Mutating a minibinder against the Msr2443 protein

The target was the Msr2443 protein, represented by this sequence: MVSEPTVADATNRIYESLQADNADLDAHIATLKAALAREGLKQAVFDPARLAQNNRSGRKLMQAYFRQRGVTVKYSAS

The starting design was a minibinder of 70 residues: SLRAFIALALRELDEEDKEVVRGMSEEDKKGFEFMWGLYKANEKGKSDKELLRMALVEVKKVMAEEAANQ

Predicted complex (target, then binder):
């Protein structure tokens, strides 16, 4: 299945959205959710250094936003 | 800018919510602006006041968690 976005592809689109004033973020989260299901993964891993708000509050708020959309987020060790 | 965002929030929110915003750390204010930006870009058909309330609900949860984890 080559034509569908991977988890890595969807993750990169989310980083780009965060830098572009959150443009289409909800659509990219939906894409990520579908990719997680196809790959048999239960959670998405993000690099906290690439977030718009890399502080404790911002990381928790991002997790809450994604969870409301059905995606569990974890952060990689930096 | 963060100052402009906080001024908007203080104009639109009721008095109880204004006090929450006034008590925020700089980090929490940035988180509040971040959540506002997420909802503003992606929610449809909601007023600024509604979007601010939605964002504030989430920031309050994080603030309560942080207080409990001291």

All structures and binding outcomes described here were computed, and none was measured.

Round 1 tested L38→Q/N42→H, for which the computed result was far weaker binding to the target. In the starting design, binder L38 rested against target N22 and Y65, while binder N42 hydrogen-bonded to the backbone of target N22, L25 and D26. The mutant could not be placed reliably on the target, so it offered no new contacts to inspect. A polar group replacing a hydrophobic one may have hurt, as may a ring crowding the target backbone, but the two effects could not be separated. The starting design remained the incumbent, the best design so far.

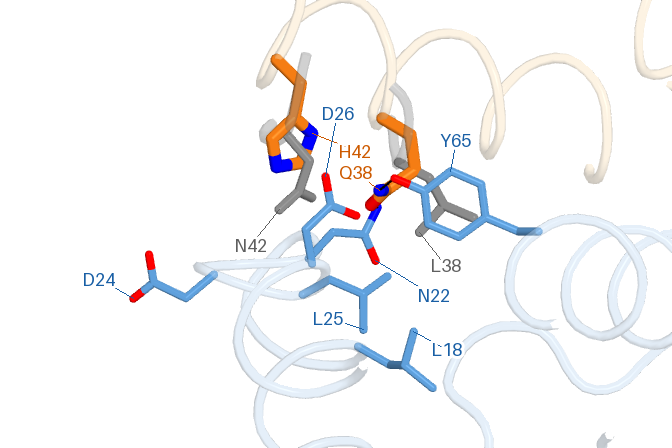
Binder mutations L38→Q/N42→H near target N22, L25, D26 and Y65, with old side chains in gray, new ones in orange and target residues in blue. Each close-up shows one of several predicted models, with close polar atoms joined by dashes; the discussion ignores those that don't recur across predictions.

In round 2, introducing E66→R into the binder raised its predicted affinity. The glutamate, on the binder's fourth helix, had only grazed target R56, S57 and K60, whereas the arginine formed a hydrogen bond to S57. Elsewhere, binder D28 also bonded to target S57, and the backbones of binder E27 and G31 bonded to target Q53, which lost its packing against binder F34. Charge alone would have argued against arginine beside this basic patch, so the gain probably came from the added hydrogen bonds. E66→R was carried forward.

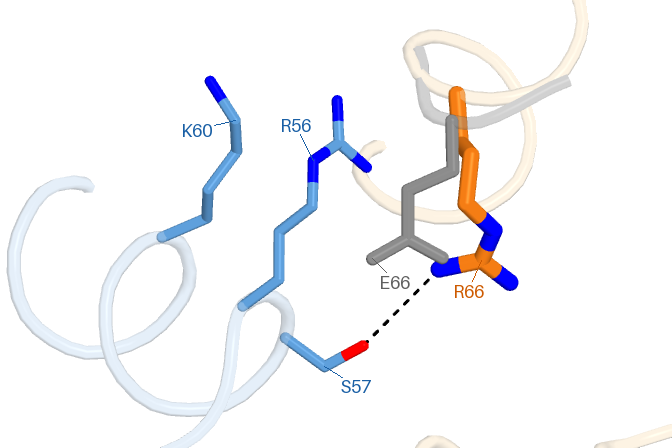
Binder mutation E66→R beside target R56, S57 and K60.

In round 3, the binder was altered by K30→Q/E58→L, and its modelled grip on the target tightened. Binder position 30 stayed at the fringe of the interface, near target Q53. At position 58, a hydrogen bond from glutamate to target Q68 gave way to leucine packing against A64, Y65 and Q68 on a target helix. Binder L38 also reached target L25, while binder G37 lost its backbone bond to target N22. Covering a largely nonpolar surface with leucine was the likelier source of the gain, although neither mutation was tested alone. Both joined the incumbent.

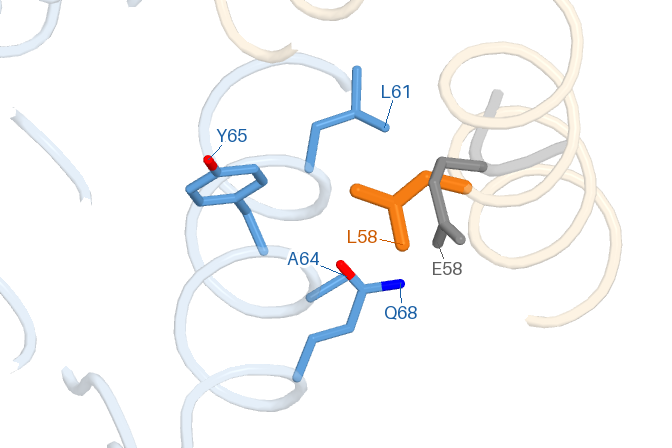
Binder mutation E58→L beside target L61, A64, Y65 and Q68.

In round 4, Y39→L/N42→R seemed to diminish predicted affinity severely. Binder Y39 had lain against target Y65 and hydrogen-bonded to target Q68, and binder N42 had bonded to the target backbone around L25. No trustworthy bound arrangement emerged for the mutant. Leucine cannot supply tyrosine's hydrogen bond, and arginine may have been too long for the space that asparagine filled, but neither explanation could be checked. The pair was discarded.

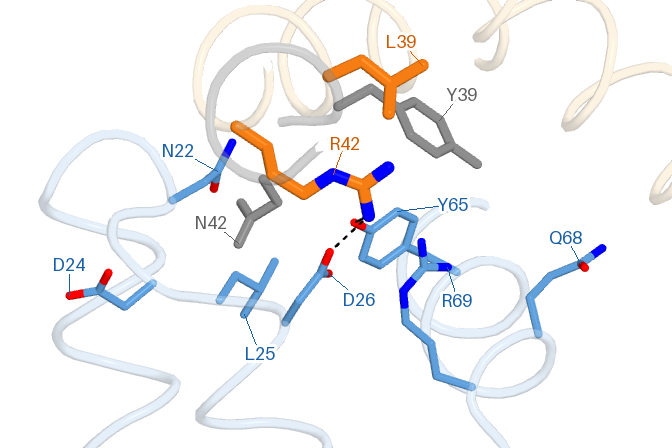
Binder mutations Y39→L/N42→R near target N22, L25, D26, Y65 and Q68.

Round 5 placed V62→D on the binder, and computed affinity roughly matched that of the incumbent. The valine had packed against target K60 and L61; the aspartate instead formed a salt bridge with target R56. Binder F34 gained packing on target Q53 and G58, but the hydrogen bonds that binder E27, D28 and G31 had acquired in round 2 disappeared. Gains and losses apparently cancelled, showing that a new salt bridge need not improve a design. V62 was retained.

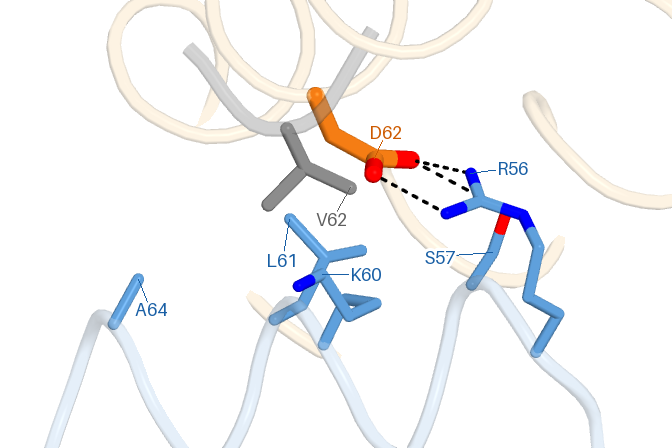
Binder mutation V62→D beside target R56, K60 and L61.

In round 6, the binder bearing G31→D/L38→F performed like the incumbent in the predictions. Binder G31 had offered a backbone hydrogen bond to target Q53, whereas aspartate bonded to target Q53 and S57 and touched L61. Phenylalanine at position 38 kept leucine's contacts with target N22, L25 and Y65 and extended to L18, suggesting room for a larger hydrophobic group. However, binder E27 lost contacts with target Q53, N55 and R56, which may have offset these additions. Neither mutation was kept.

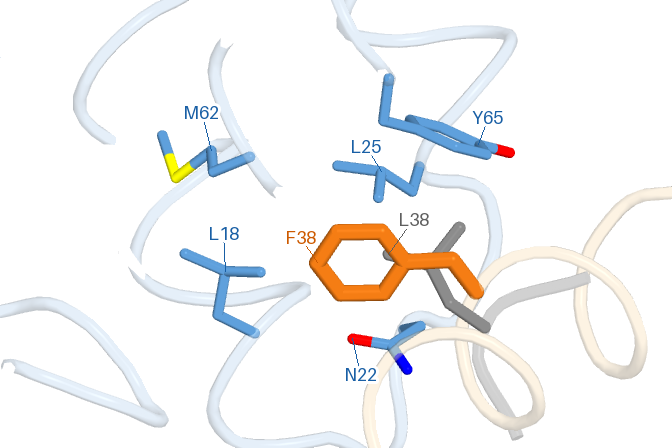
Binder mutation L38→F among target L18, N22, L25, M62 and Y65.

For M35→W in round 7, the calculation gave much weaker binding. Binder M35, on the third helix, had nestled against target L61 and Y65, and with tryptophan there the model found no dependable complex. Methionine is slender and flexible, so a reasonable inference was that the rigid double ring could not fit the same space, despite also being hydrophobic. M35 stayed.

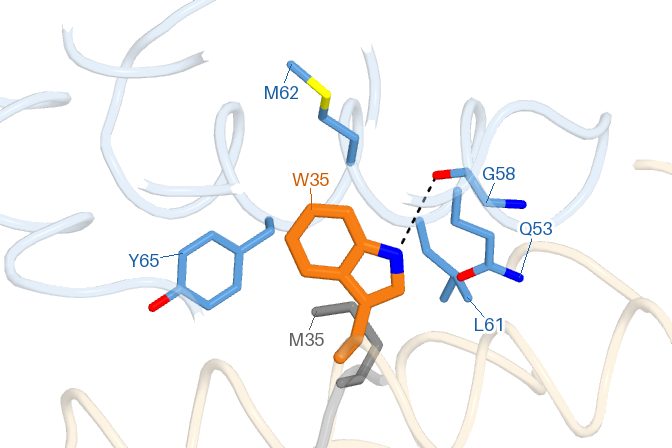
Binder mutation M35→W near target L61, M62 and Y65.

Introducing Y39→Q/R66→M in round 8 lowered the binder's predicted affinity. Glutamine at position 39 only brushed the target, giving up tyrosine's packing on target Y65 and its bond to Q68. In the incumbent's model, binder R66 now lay against target R56 despite their like charges, and methionine packed on target R56 and K60 without that repulsion. Any relief was apparently outweighed by losses, which included the backbone bonds from binder E27 and G31 to target Q53. Either mutation could have been responsible, and both were dropped.

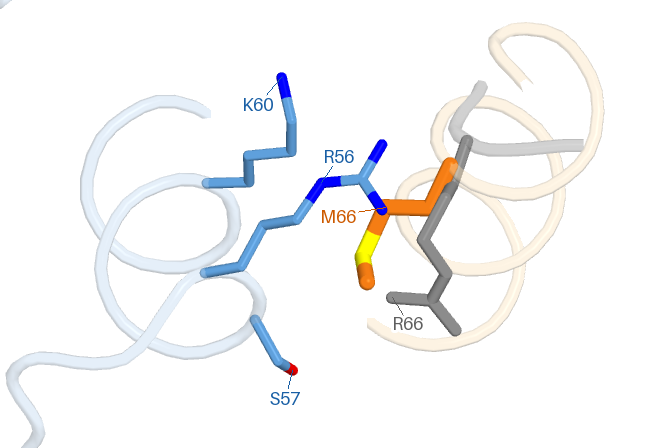
Binder mutation R66→M beside target R56, S57 and K60.

Round 9 altered the binder by G31→T, and its modelled grip loosened greatly. Like glycine, threonine hydrogen-bonded to target Q53, and it added packing on target L61. Yet binder E27, a helical turn away, lost its bonds to target Q53 and to the backbone of R56 and S57. Since aspartate had been tolerated here alongside L38→F, simply having a side chain was unlikely to be the problem. Threonine branches close to the backbone, and that shape may have disturbed the seating of E27. The incumbent kept G31.

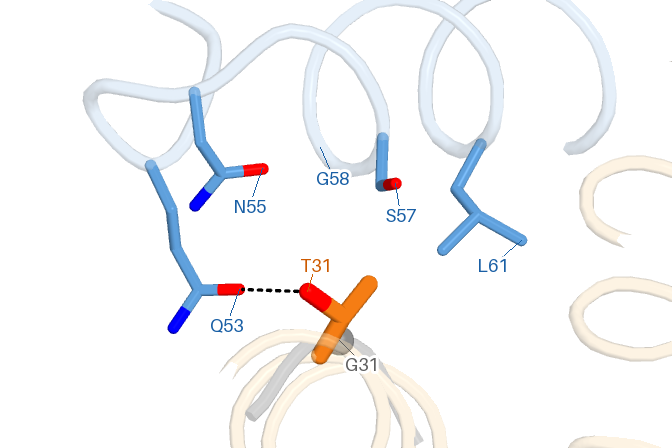
Binder mutation G31→T near target Q53, N55, S57 and L61.

In round 10, L38→D appeared to reduce computed affinity sharply. The leucine had been packed among target N22, L25 and Y65, and the aspartate variant yielded no credible binding geometry. Burying a charge against a mostly nonpolar patch costs favorable interactions with water. That reading agreed with the paired mutations, in which phenylalanine here had been tolerated and glutamine had accompanied a large loss. L38 was retained.

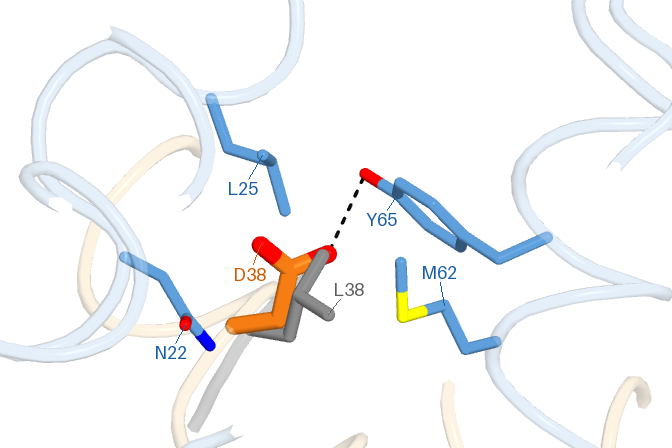
Binder mutation L38→D among target N22, L25, M62 and Y65.

Round 11 put N42→W/V59→L on the binder, and predicted affinity fell far below that of the incumbent. Binder N42 had fitted closely against target L25 and D26, and binder V59 against target L61. The mutant's position on the target was too uncertain to interpret. Both mutations added bulk, so crowding at either site was plausible. Histidine, arginine and tryptophan at position 42 had now each appeared in a much poorer design, though always with a second mutation. The incumbent stood.

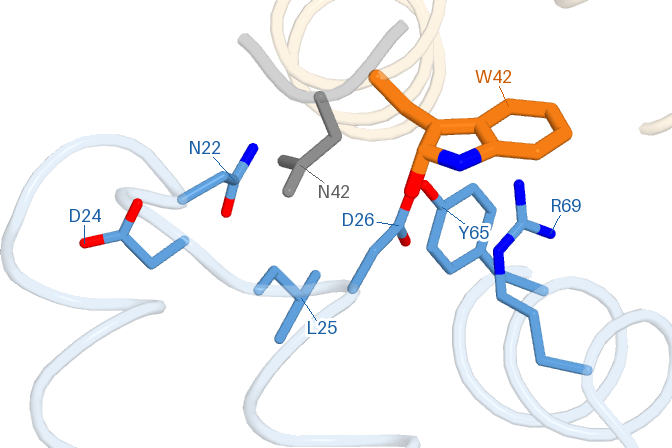
Binder mutation N42→W near target N22, D24, L25 and D26.

In round 12, the binder carrying A41→T was predicted to bind about as well as the incumbent. Alanine had packed against target N22, while threonine only skimmed target D21, N22 and A23. This position beside a target loop seemed able to accept a slightly larger, polar side chain without profiting from it. The mutation was not adopted.

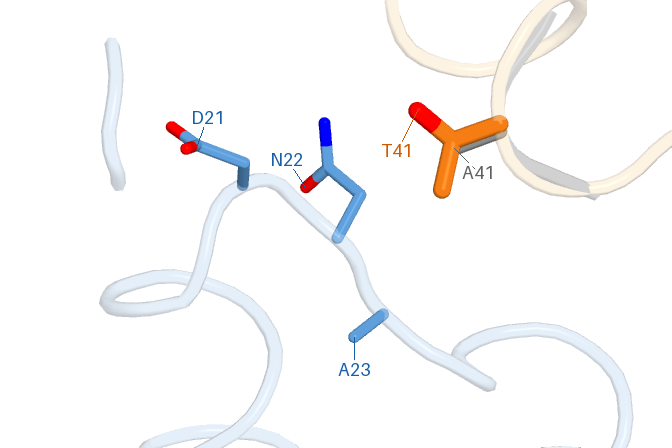
Binder mutation A41→T beside target D21, N22 and A23.

For F34→L in round 13, the computed outcome was tighter binding. In the incumbent, phenylalanine had touched target N22, A52 and M62, whereas leucine packed only on M62. Neighboring binder L38 now reached target M62 as well, and binder E43 lost its salt bridge to target R69. These contacts did not fully explain the gain, though the smaller side chain may have let the third helix settle more comfortably around the target methionine. F34→L was carried forward.

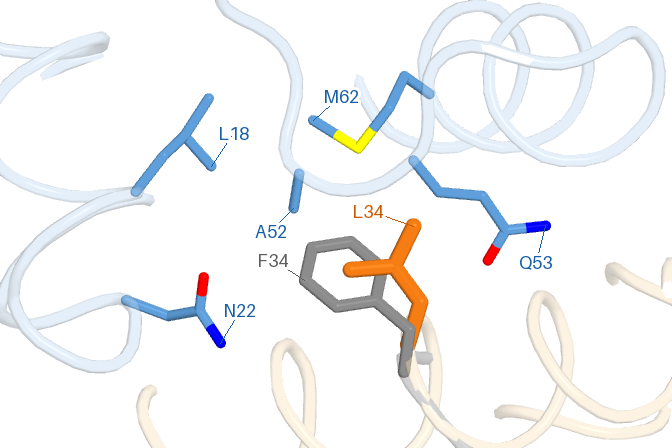
Binder mutation F34→L near target N22, A52, Q53 and M62.

Introducing N42→A in round 14 left predicted affinity about where it was. Alanine still touched target D26 but gave up packing on L25 and the hydrogen bonds to the backbone of target N22, L25 and D26. Those bonds apparently contributed little overall, perhaps because the same groups could bond to water instead. Together with the earlier rounds, this suggested that compactness mattered more at position 42 than hydrogen bonding. The incumbent kept N42.

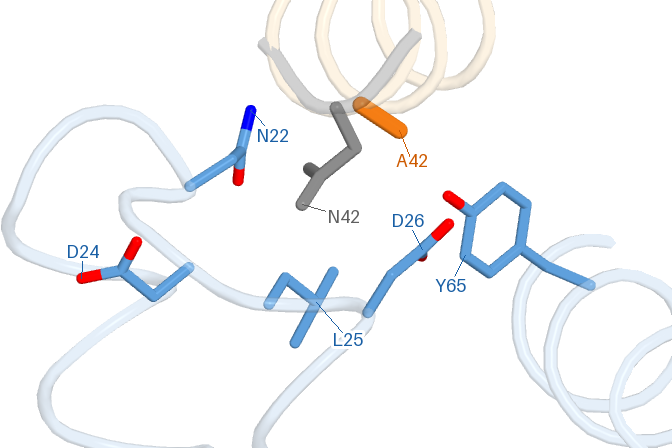
Binder mutation N42→A beside target N22, L25 and D26.

In round 15, the binder was changed by L34→R/Y39→W, and its predicted hold on the target slackened markedly. Arginine at position 34 left target M62 and lay against A52 and Q53. Tryptophan at position 39 still packed on target Y65 but lacked tyrosine's bond to Q68. Farther away, binder E27 lost its hydrogen bonds to target R56 and S57. Exchanging a hydrophobic contact for a long, charged side chain may have shifted the helix, but the larger ring could also have contributed. Both were rejected.

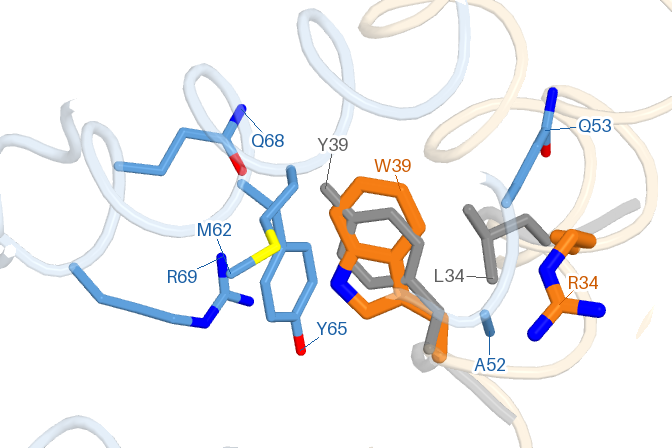
Binder mutations L34→R/Y39→W near target A52, Q53, M62, Y65 and Q68.

In round 16, G37→T seemed to leave modelled affinity intact. The backbone of binder G37 was again hydrogen-bonded to target N22 in the incumbent, and threonine bonded to the same residue. The substitution that had been so costly at position 31 thus made little difference here, presumably because there was more room beside the target loop. G37 remained.

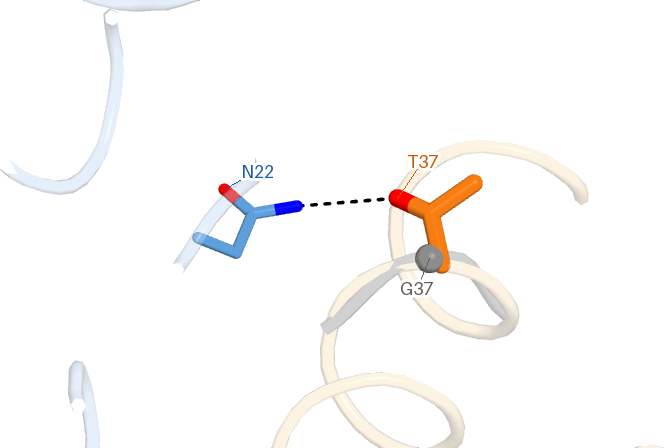
Binder mutation G37→T beside target N22.

Round 17 placed L34→F/E43→W on the binder, and computed affinity decreased steeply relative to the incumbent. The restored phenylalanine packed on target A52 instead of M62, and binder L38 also lost contact with M62. In a binder loop, tryptophan replaced a glutamate that sat near the like charge of target D26, and it hydrogen-bonded to that aspartate. Round 13 suggested that the return to phenylalanine explained some of the loss, but the bulky tryptophan may have added to it despite its favorable-looking contact. The incumbent was unchanged.

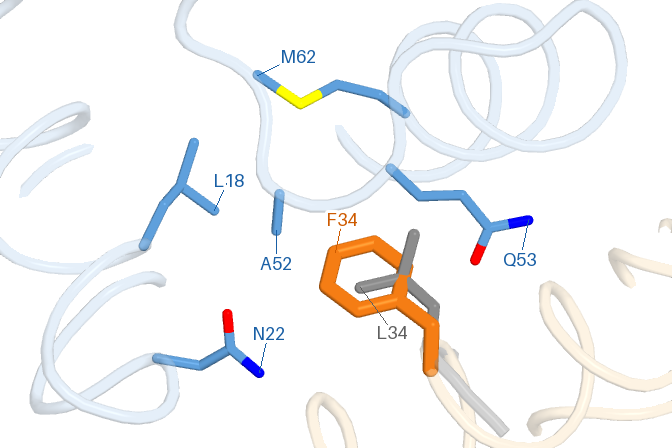
Binder mutation L34→F near target A52, Q53 and M62.

In round 18, the binder bearing Y39→T performed much like the incumbent in the calculation. Threonine made only glancing contact with target Y65 and no bond to Q68, and binder L58 also lost its packing on target Q68. The contacts did not explain why these losses cost so little. The result cautioned against blaming the loss of tyrosine alone for rounds 4, 8 and 15. Y39 was kept.

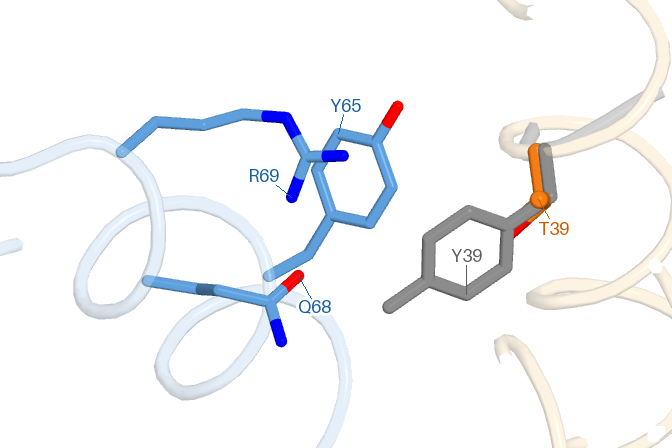
Binder mutation Y39→T near target Y65, Q68 and R69.

The best design overall was the incumbent established in round 13. It carried K30→Q/F34→L/E58→L/E66→R, had a confidently modelled interface, and was predicted to bind far better than the starting design.

Its sequence was: SLRAFIALALRELDEEDKEVVRGMSEEDKQGFELMWGLYKANEKGKSDKELLRMALVLVKKVMAERAANQ

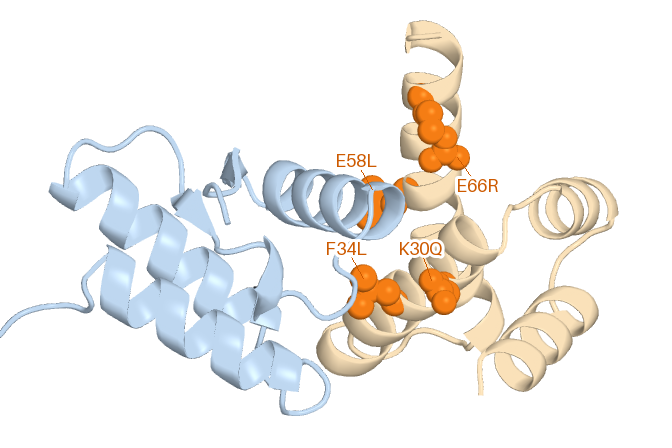
The whole final complex, with the target in pale blue, the binder in pale orange and the side chains that differ from the start as orange spheres.

Against this target, the predictions favored a well-fitted hydrophobic center, with binder L34, M35 and L38 covering target L25, L61, M62 and Y65. Leucine did better than phenylalanine at binder position 34, methionine did far better than tryptophan at 35, and position 38 appeared to need a nonpolar side chain. Binder L58, which arrived together with Q30, extended this surface over target A64, Y65 and Q68, while binder V59 and V62 rested on target L61. Beside that center, the predictions favored hydrogen bonds from binder E27, D28 and G31 to the target's Q53 to S57 stretch, and arginine over glutamate at binder position 66.

The clearest things to avoid on the binder were threonine at 31, a bulky ring at 35 and a negative charge at 38. Large side chains at 42, arginine at 34 and tryptophan at 43 were also suspect, although they were seen only in pairs. Threonine at 37, 39 or 41, alanine at 42 and aspartate at 62 were each tolerated without predicted benefit. Overall, the predictions favored side chains that fitted the hydrophobic center while leaving the neighboring hydrogen bonds in place.